A tryptophan, set in a helix between a glutamine and a nearby lysine, marked the site on a DUF2087 domain-containing protein that this nanobody faced. None of these binders was ever made or assayed; every structure and effect on binding was computed.

The target sequence was: MSKINVDEFEKRLEALCLKKGGRGLPRKRQDQHILFKSIALILEPHRDYSESELNEVLKQWLAKIGQKIEIDHVTLRRHLVDEGYISRDRAGMLYKVNDAKMADLFEPETNAINPAKVIEKALKRKEQKKRQYLNRTKRN

The starting nanobody was: QVQLQESGGGLVQAGGSLRLSCAASGNDILFYPMGWYRQAPGKEREFVAGIFFSSTKYADSVKGRFTISRDNAKNTVYLQMNSLKPEDTAVYYCAATLGRSPLYYWGQGTQVTVSS

Backbone model:
């Protein structure tokens, strides 16, 4: 399977984050990787994060991007470690992003994506289409 | 596109204080690593302070004297500069990085001059 490109990433991220789904992570593995990549995109490369620093990032991702994803930040962090998007040192004290994992699955151009802006733009488009539809029905 | 505008620079005597502001527009700065850099005449631009969420970093030369902070509601980053020294004289630039891109977005800079 080819690497995920920008258009595919943005389209799937919009669908996953704007549509109410079931509990927890999506069932499809590719969709899970879309969400994990969107978290990794907001972490600084080569930076060590304490657990509390990383938890703050995850809580904000859930509040601003993954609002419709019913998962707590501790469970989300565990998935990110298990799936290789972040690594934890032997003592479990420090975390860092794993750049090699993302390079295996995603085209390099996806690294320039701002996930929060993708969601913001998608919400604006959805609202504009709703207004255009209501205006057309009103005239008829 | 993030657009950055610094303010708060000026002339101050050694030992004094200034507070720089960096107002951002275009994008929410919550998810962007933000920082302050400075450039003295004839020198290369150097890192001063950085902030990402609650995590902060400082150059050794300013540690204990400067404090970086952010107000997400105002989409603004601050640099509180205390115990200023003549060697702090420089143009101060606000900077943001975009995700994992190596590109920096820069403001126009604000002059800080510390007289002895």
């Amino acid at each position: 399977m080819s690497k995920i490109n920008v258009d595919e990433f943005e389209k799937r991220l919009e669908a996953l984050c704007l549509k109410k789904g079931g509990r927890g992570l999506p069932r499809k593995r590719q969709d899970q990787h879309i969400l994990f990549k969107s978290i990794a995109l907001i972490l600084e490369p080569h930076r060590d994060y304490s657990e509390s620093e990383l938890n703050e990032v995850l809580k904000q991702w859930l509040a601003k991007i993954g609002q419709k994803i019913e998962i707590d930040h501790v469970t989300l962090r565990r998935h990110l470690v298990d799936e290789g998007y972040i690594s934890r040192d032997r003592a479990g004290m420090l975390y860092k992003v794993n750049d090699a994992k993302m390079a295996d699955l995603f085209e390099p151009e996806t690294n320039a994506i701002n996930p929060a802006k993708v969601i913001e733009k998608a919400l604006k488009r959805k609202e504009q289409k709703k207004r255009q539809y209501l205006n057309r029905t009103k005239r008829n | 596109q993030v657009q950055l505008q610094e303010s708060g620079g000026g002339l101050v005597q050694a030992g004094g204080s200034l507070r720089l502001s960096c107002a951002a527009s275009g994008n929410d700065i919550l998810f962007y690593p933000m920082g302050w850099y400075r450039q003295a005449p004839g020198k290369e631009r150097e890192f001063v302070a950085g902030i990402f969420f609650s995590s902060t970093k400082y150059a050794d030369s300013v540690k204990g004297r400067f404090t970086i902070s952010r107000d997400n509601a105002k989409n603004t980053v601050y640099l509180q500069m205390n115990s200023l020294k003549p060697e702090d004289t420089a143009v101060y630039y606000c900077a943001a990085t975009l995700g994992r891109s190596p590109l920096y977005y820069w403001g126009q800079g604000t002059q800080v001059t510390v007289s002895s």

Numbering runs sequentially along each chain, not by an antibody scheme, with binder residues spelled out and target residues abbreviated. That tryptophan, Trp61, joined Ile42, Gln60, Lys64, Ile65 and Ala116 around phenylalanine 31 of CDR1. CDR2 lay against Tyr49 and the helix bearing Glu53, Glu56 and Val57, while CDR3 reached Leu41. In each round a script made swaps in the template, the best design up to that point.

Round 1 changed tyrosine 32 to valine and serine 54 to leucine. The tyrosine had hydrogen-bonded to Asn114, the serine to Glu56. In silico, the pair lowered affinity. No reliable pose emerged, but neither new side chain can form a hydrogen bond, which may explain the loss.

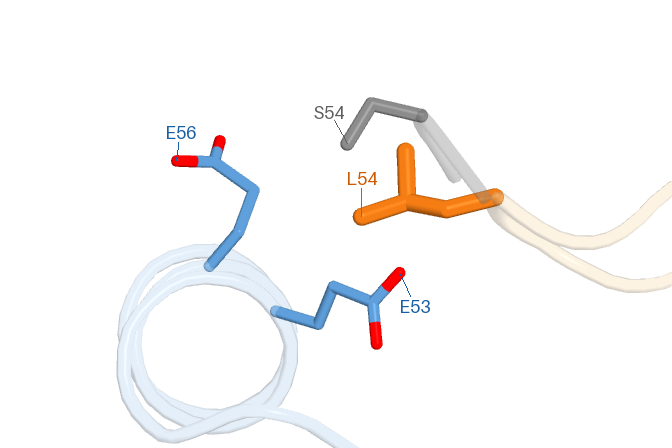
Serine 54 to leucine near Glu53 and Glu56, with the old side chain gray, the new one orange and target residues blue. Here and below, any dashes link polar atoms that lie close in one sampled model; the text follows the consensus of the predictions, so the two can differ.

Round 2 took phenylalanine 31 to threonine and phenylalanine 52 to alanine. The first ring had occupied the Trp61 pocket, and the second had rested on Tyr49 and Val57. The result was a looser predicted binder than the template. It could not be placed with confidence, though removing two rings presumably sacrificed buried hydrophobic surface.

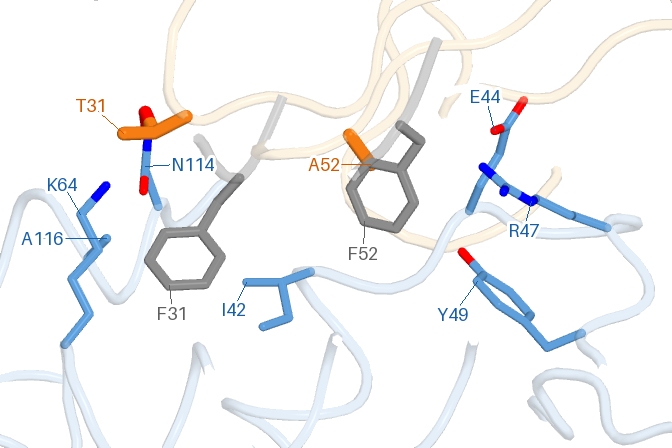
Phenylalanine 31 to threonine and phenylalanine 52 to alanine, with target residues including Ile42, Tyr49 and Lys64.

Round 3 combined asparagine 27 to glycine, leucine 30 to phenylalanine and leucine 98 to phenylalanine. The asparagine had hydrogen-bonded to Lys117, leucine 30 had lain against Gln60 and Lys64, and leucine 98 had grazed Ala112 and Asn114. Were the binder to take these on, a loss of binding would be expected. With the pose uncertain, no contact accounted for it.

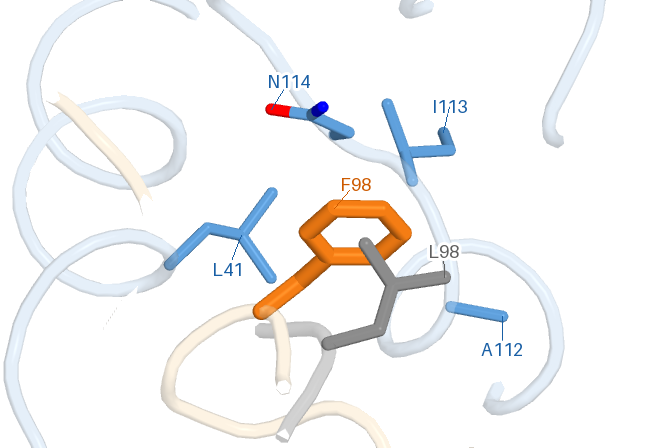
Leucine 98 to phenylalanine beside the target's Leu41, Ala112, Ile113 and Asn114.

Round 4 changed aspartate 28 to serine and proline 33 to lysine. The aspartate had formed a salt bridge with Lys64, and the proline had sat against Glu44. In silico, these swaps raised affinity greatly, and the variant became the template. Serine 28 only brushed Glu120, but lysine 33 kept the packing on Glu44 and added a salt bridge to it. Elsewhere, arginine 100 gained a main-chain hydrogen bond with Leu41, while nearing the like charge of Lys37. Giving Glu44 a positive partner was the likeliest benefit, although neither swap was tried alone.

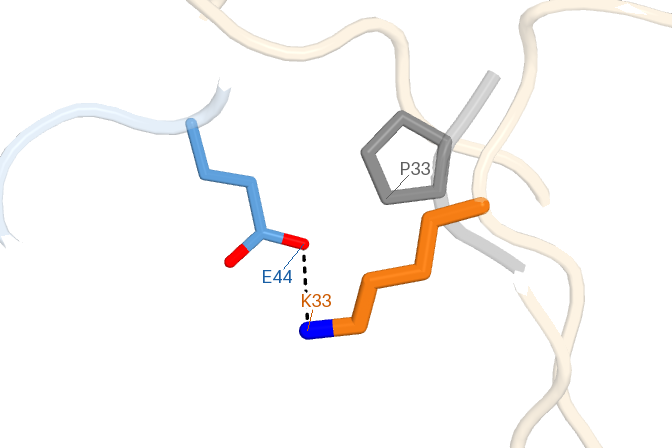
Proline 33 to lysine beside the target's Glu44.

Round 5 brought asparagine 27 to glutamine, phenylalanine 52 to methionine and phenylalanine 53 to asparagine. In the new template, the first had touched Lys117, the second Ile42, Tyr49 and Val57, and the third Glu56, Val57 and Gln60. This binder was modelled as far looser than the template. It found no dependable pose, perhaps because both rings covering Val57 were gone.

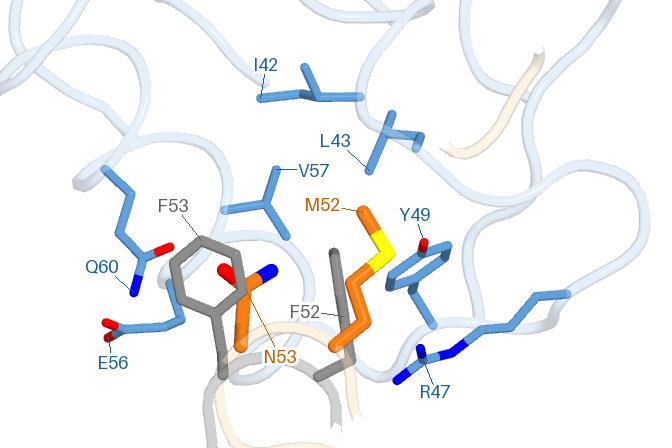
Phenylalanine 52 to methionine and phenylalanine 53 to asparagine, with target residues including Tyr49, Val57 and Gln60.

Round 6 tried lysine 33 to histidine, phenylalanine 53 to asparagine and glycine 99 to serine. The lysine had paired with Glu44, the ring had covered Val57, and the glycine had skimmed the stretch from Leu41 to Pro45. Adopting them would bring a large predicted loss of binding. The geometry was unresolved, but a mostly neutral histidine would probably serve Glu44 poorly, and the other swaps may have added to the cost.

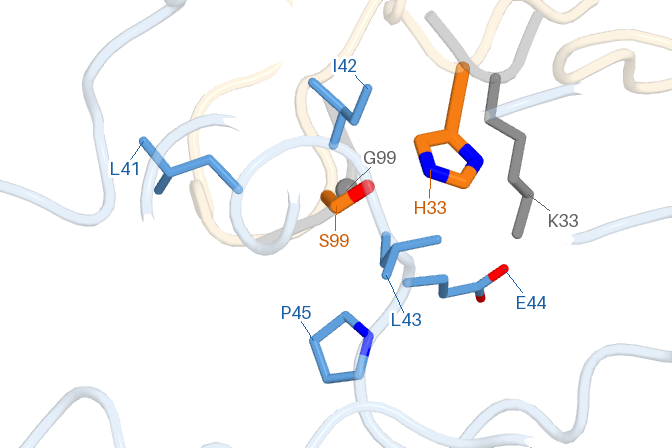
Glycine 99 to serine and lysine 33 to histidine along the target's Leu41 to Pro45.

Round 7 paired phenylalanine 53 to asparagine with arginine 100 to leucine. The ring had lain on the Val57 helix. The arginine had contacted Ala40, Leu41, Pro45 and Met102 and formed a salt bridge with Asp99. In silico, affinity fell steeply, and no convincing complex formed. Asparagine 53 had now featured in three large losses, which cast suspicion on it without isolating it.

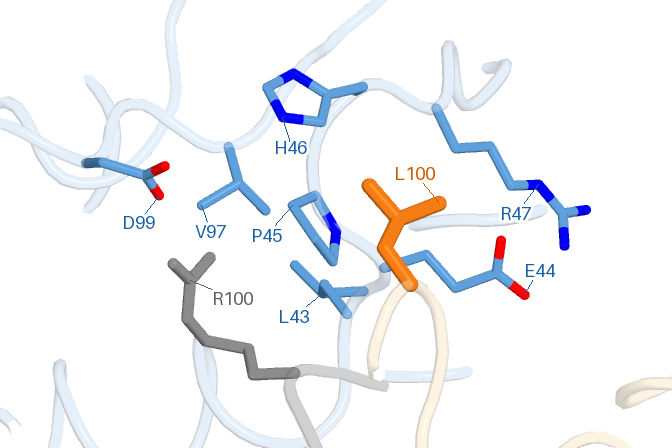
Arginine 100 to leucine, laid onto the earlier design's pose, near the target's Pro45, Val97 and Asp99.

Round 8 changed asparagine 27 to threonine, leucine 30 to proline and serine 55 to leucine. The asparagine had touched Lys117, the leucine had met Gln60 and Lys64, and the serine had hydrogen-bonded to Arg47 and Glu53. The resulting binder was computed to be much looser than the template. Threonine 27 hydrogen-bonded to Glu120, proline 30 scarcely reached Lys64, and leucine 55 lay against Arg47, Tyr49 and Glu53. Thinner CDR1 packing and a greasy group between two charges were both plausible causes.

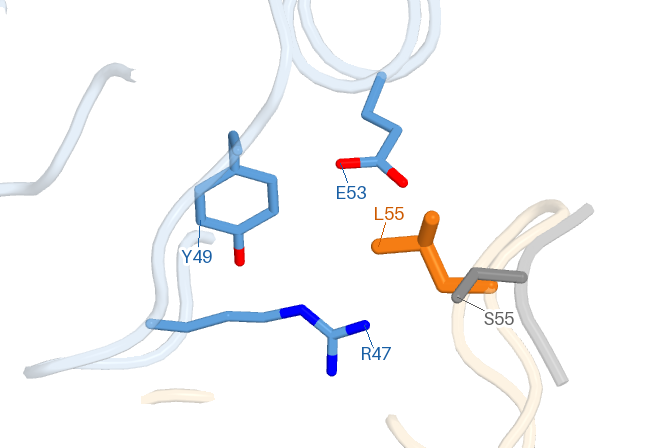
Serine 55 to leucine among the target's Arg47, Tyr49 and Glu53.

Round 9 took serine 55 to arginine and arginine 100 to glutamine. The serine had bridged Arg47 and Glu53, while the arginine had paired with Asp99 but sat close to Lys37. Were the binder to take on both, predicted binding would improve, so this became the template. Arginine 55 made a salt bridge with Glu53 and a hydrogen bond to the Asp48 backbone, despite lying against the positive Arg47. Glutamine 100 kept the main-chain bond with Leu41 and added hydrogen bonds to the backbone of Ala40 and Leu43, plus packing on Asn111. These gains, with relief from Lys37, apparently outweighed the lost Asp99 bridge.

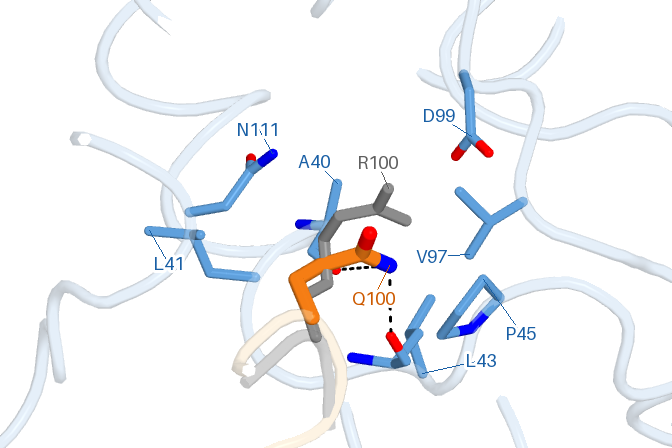
Arginine 100 to glutamine, with target residues including Ala40, Leu41, Leu43 and Asn111.

Round 10 changed asparagine 27 to serine and leucine 98 to serine, residues that had leaned on Lys117 and Asn114 respectively. In silico, the swaps lowered affinity sharply. There was no trustworthy pose, but serine may simply have been too short to preserve that packing.

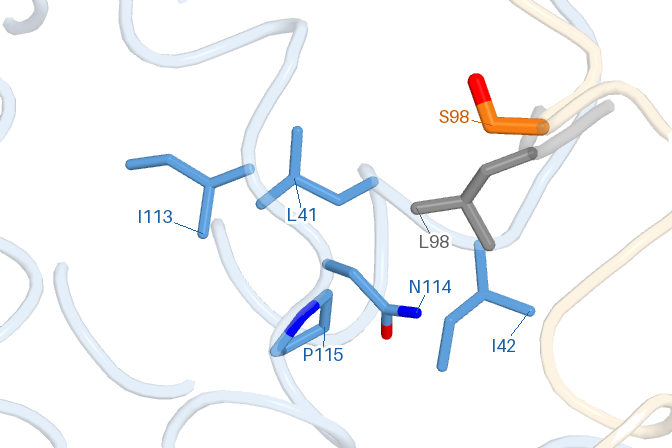
Leucine 98 to serine, laid onto the earlier design's pose, near the target's Ile113, Asn114 and Pro115.

Round 11 combined serine 28 to asparagine, arginine 55 to asparagine and glutamine 100 to valine. The serine had hardly met Glu120, the arginine had held Glu53 and Asp48, and the glutamine had bonded to the backbone around Leu41. This was a far looser predicted binder than the template. Its placement was uncertain, though asparagine lacks the charge for Glu53 and valine has no polar side chain to offer the backbone, so both probably hurt.

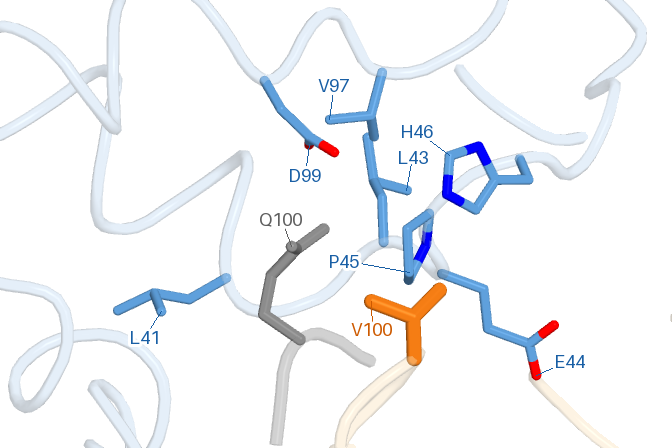
Glutamine 100 to valine, laid onto the earlier design's pose, near the target's Leu41, Leu43 and Pro45.

Round 12 tried serine 54 to histidine and serine 101 to isoleucine. The former had hydrogen-bonded to Glu56, and the latter had lightly touched Asn111 and Ala112. Taking them on would mean a large loss of modelled binding. No pose was credible, but as in round 1, a bulkier residue at 54 may have disrupted the bond to Glu56.

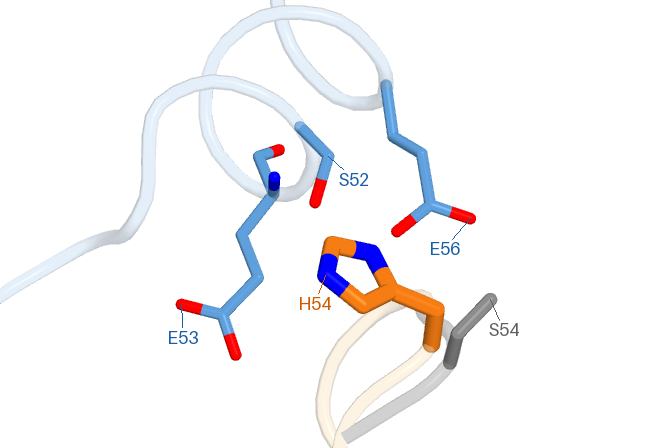
Serine 54 to histidine, laid onto the earlier design's pose, beside the target's Ser52, Glu53 and Glu56.

Round 13 brought asparagine 27 to tyrosine, phenylalanine 31 to leucine and leucine 98 to serine. Their partners had been Lys117, the Trp61 pocket and Asn114, in that order. In silico, affinity dropped a long way, and the binder had no settled position. Leucine might have underfilled the pocket, though serine 98 had also figured in round 10.

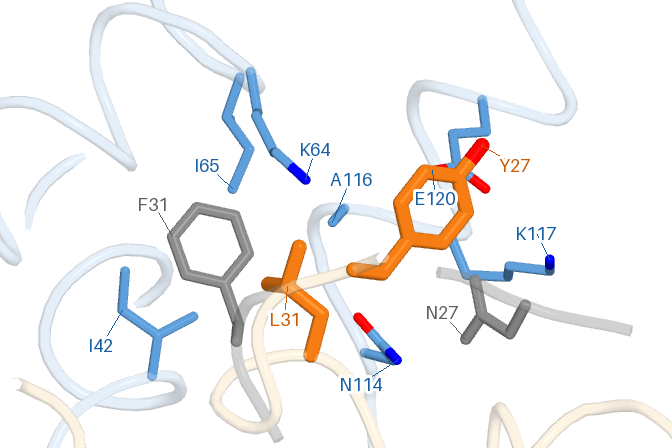
Phenylalanine 31 to leucine and asparagine 27 to tyrosine, with target residues including Ile42, Ile65 and Lys117.

Round 14 changed serine 28 to aspartate, threonine 97 to histidine and serine 101 to asparagine. Serine 28 had brushed Glu120, the threonine had lacked a steady partner, and serine 101 had grazed Asn111 and Ala112. The resulting binder was predicted to be tighter than the template and replaced it. Histidine 97 lay against Glu44, and asparagine 101 rested on Ala112 and made a main-chain hydrogen bond with Asn111. Arginine 55 gained packing on Glu53, while asparagine 27 left Lys117. The restored aspartate found no lasting contact, so the gain probably came from CDR3.

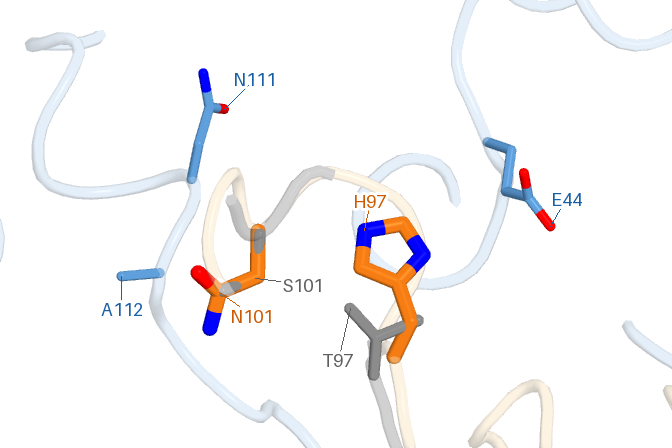
Serine 101 to asparagine and threonine 97 to histidine with the target's Glu44, Asn111 and Ala112.

Round 15 took phenylalanine 31 to tyrosine, histidine 97 to lysine and glutamine 100 to tyrosine. These had engaged, in turn, the Trp61 pocket, Glu44, and the group of Leu41, Leu43 and Asn111. Were the binder to carry all three, a large loss of binding would be expected. Yet tyrosine 31 hydrogen-bonded to the Gln60 backbone, lysine 97 formed a salt bridge with Glu44, and tyrosine 100 packed broadly and bonded to Asp99. Position 31 did lose Lys64, and asparagine 101 its bond with Asn111, but the contacts did not explain so large a drop.

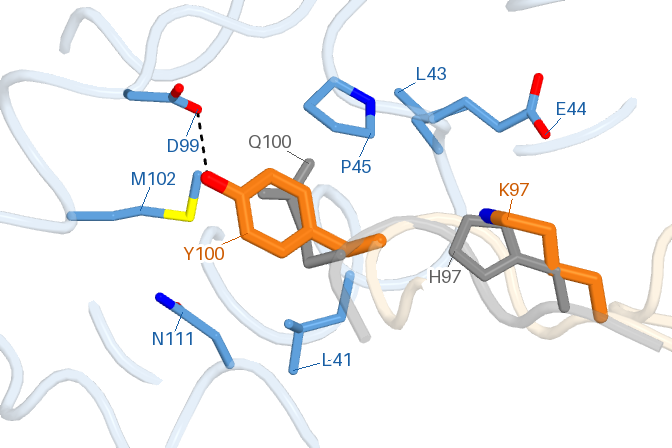
Glutamine 100 to tyrosine and histidine 97 to lysine, with target residues including Leu41, Glu44 and Asp99.

Round 16 changed leucine 30 to glutamine and phenylalanine 53 to glutamate. The leucine had rested on Lys64, the ring on Glu56, Val57 and Gln60. In silico, the pair lowered affinity severely. No firm pose was found, but a carboxylate at 53 would likely repel Glu56 and cover Val57 poorly.

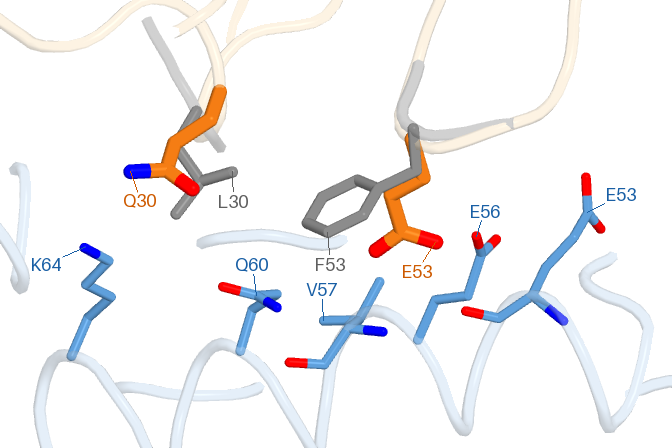
Phenylalanine 53 to glutamate and leucine 30 to glutamine, laid onto the earlier design's pose, near the target's Glu56, Val57, Gln60 and Lys64.

The best design overall was the round 14 template, which had a confidently modelled interface and was predicted to bind far better than the start. It carried lysine 33, arginine 55, histidine 97, glutamine 100 and asparagine 101, with position 28 back at aspartate.

Its sequence was: QVQLQESGGGLVQAGGSLRLSCAASGNDILFYKMGWYRQAPGKEREFVAGIFFSRTKYADSVKGRFTISRDNAKNTVYLQMNSLKPEDTAVYYCAAHLGQNPLYYWGQGTQVTVSS

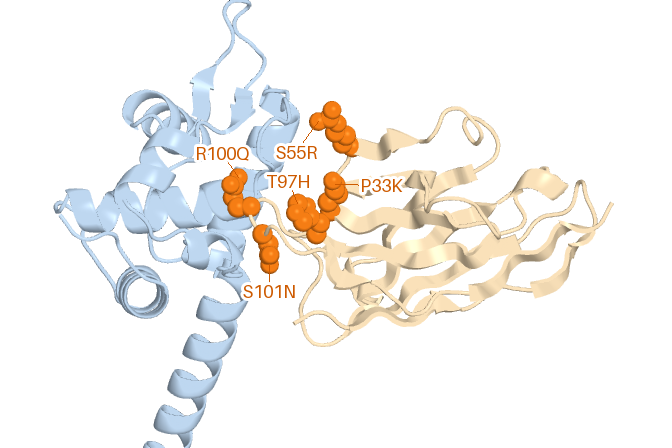
The whole final complex, with the target pale blue, the binder pale orange and side chains that differ from the start as orange spheres.

Since swaps always came in groups, each preference remained an inference. The predictions favored an aromatic core, with phenylalanine 31 in the Trp61 pocket and phenylalanines 52 and 53 over Val57, flanked by leucines 30 and 98 on Lys64 and Asn114. Around it they favored partners for the target's glutamates: lysine 33 and histidine 97 at Glu44, arginine 55 at Glu53 and a small serine 54 at Glu56. In CDR3 they favored neutral amides at 100 and 101, with the loop hydrogen-bonded to the backbone of Leu41, Leu43 and Asn111. They went against designs that shrank the core rings or made them polar, replaced the flanking leucines, or put hydrophobic side chains at 54, 55, 100 or 101.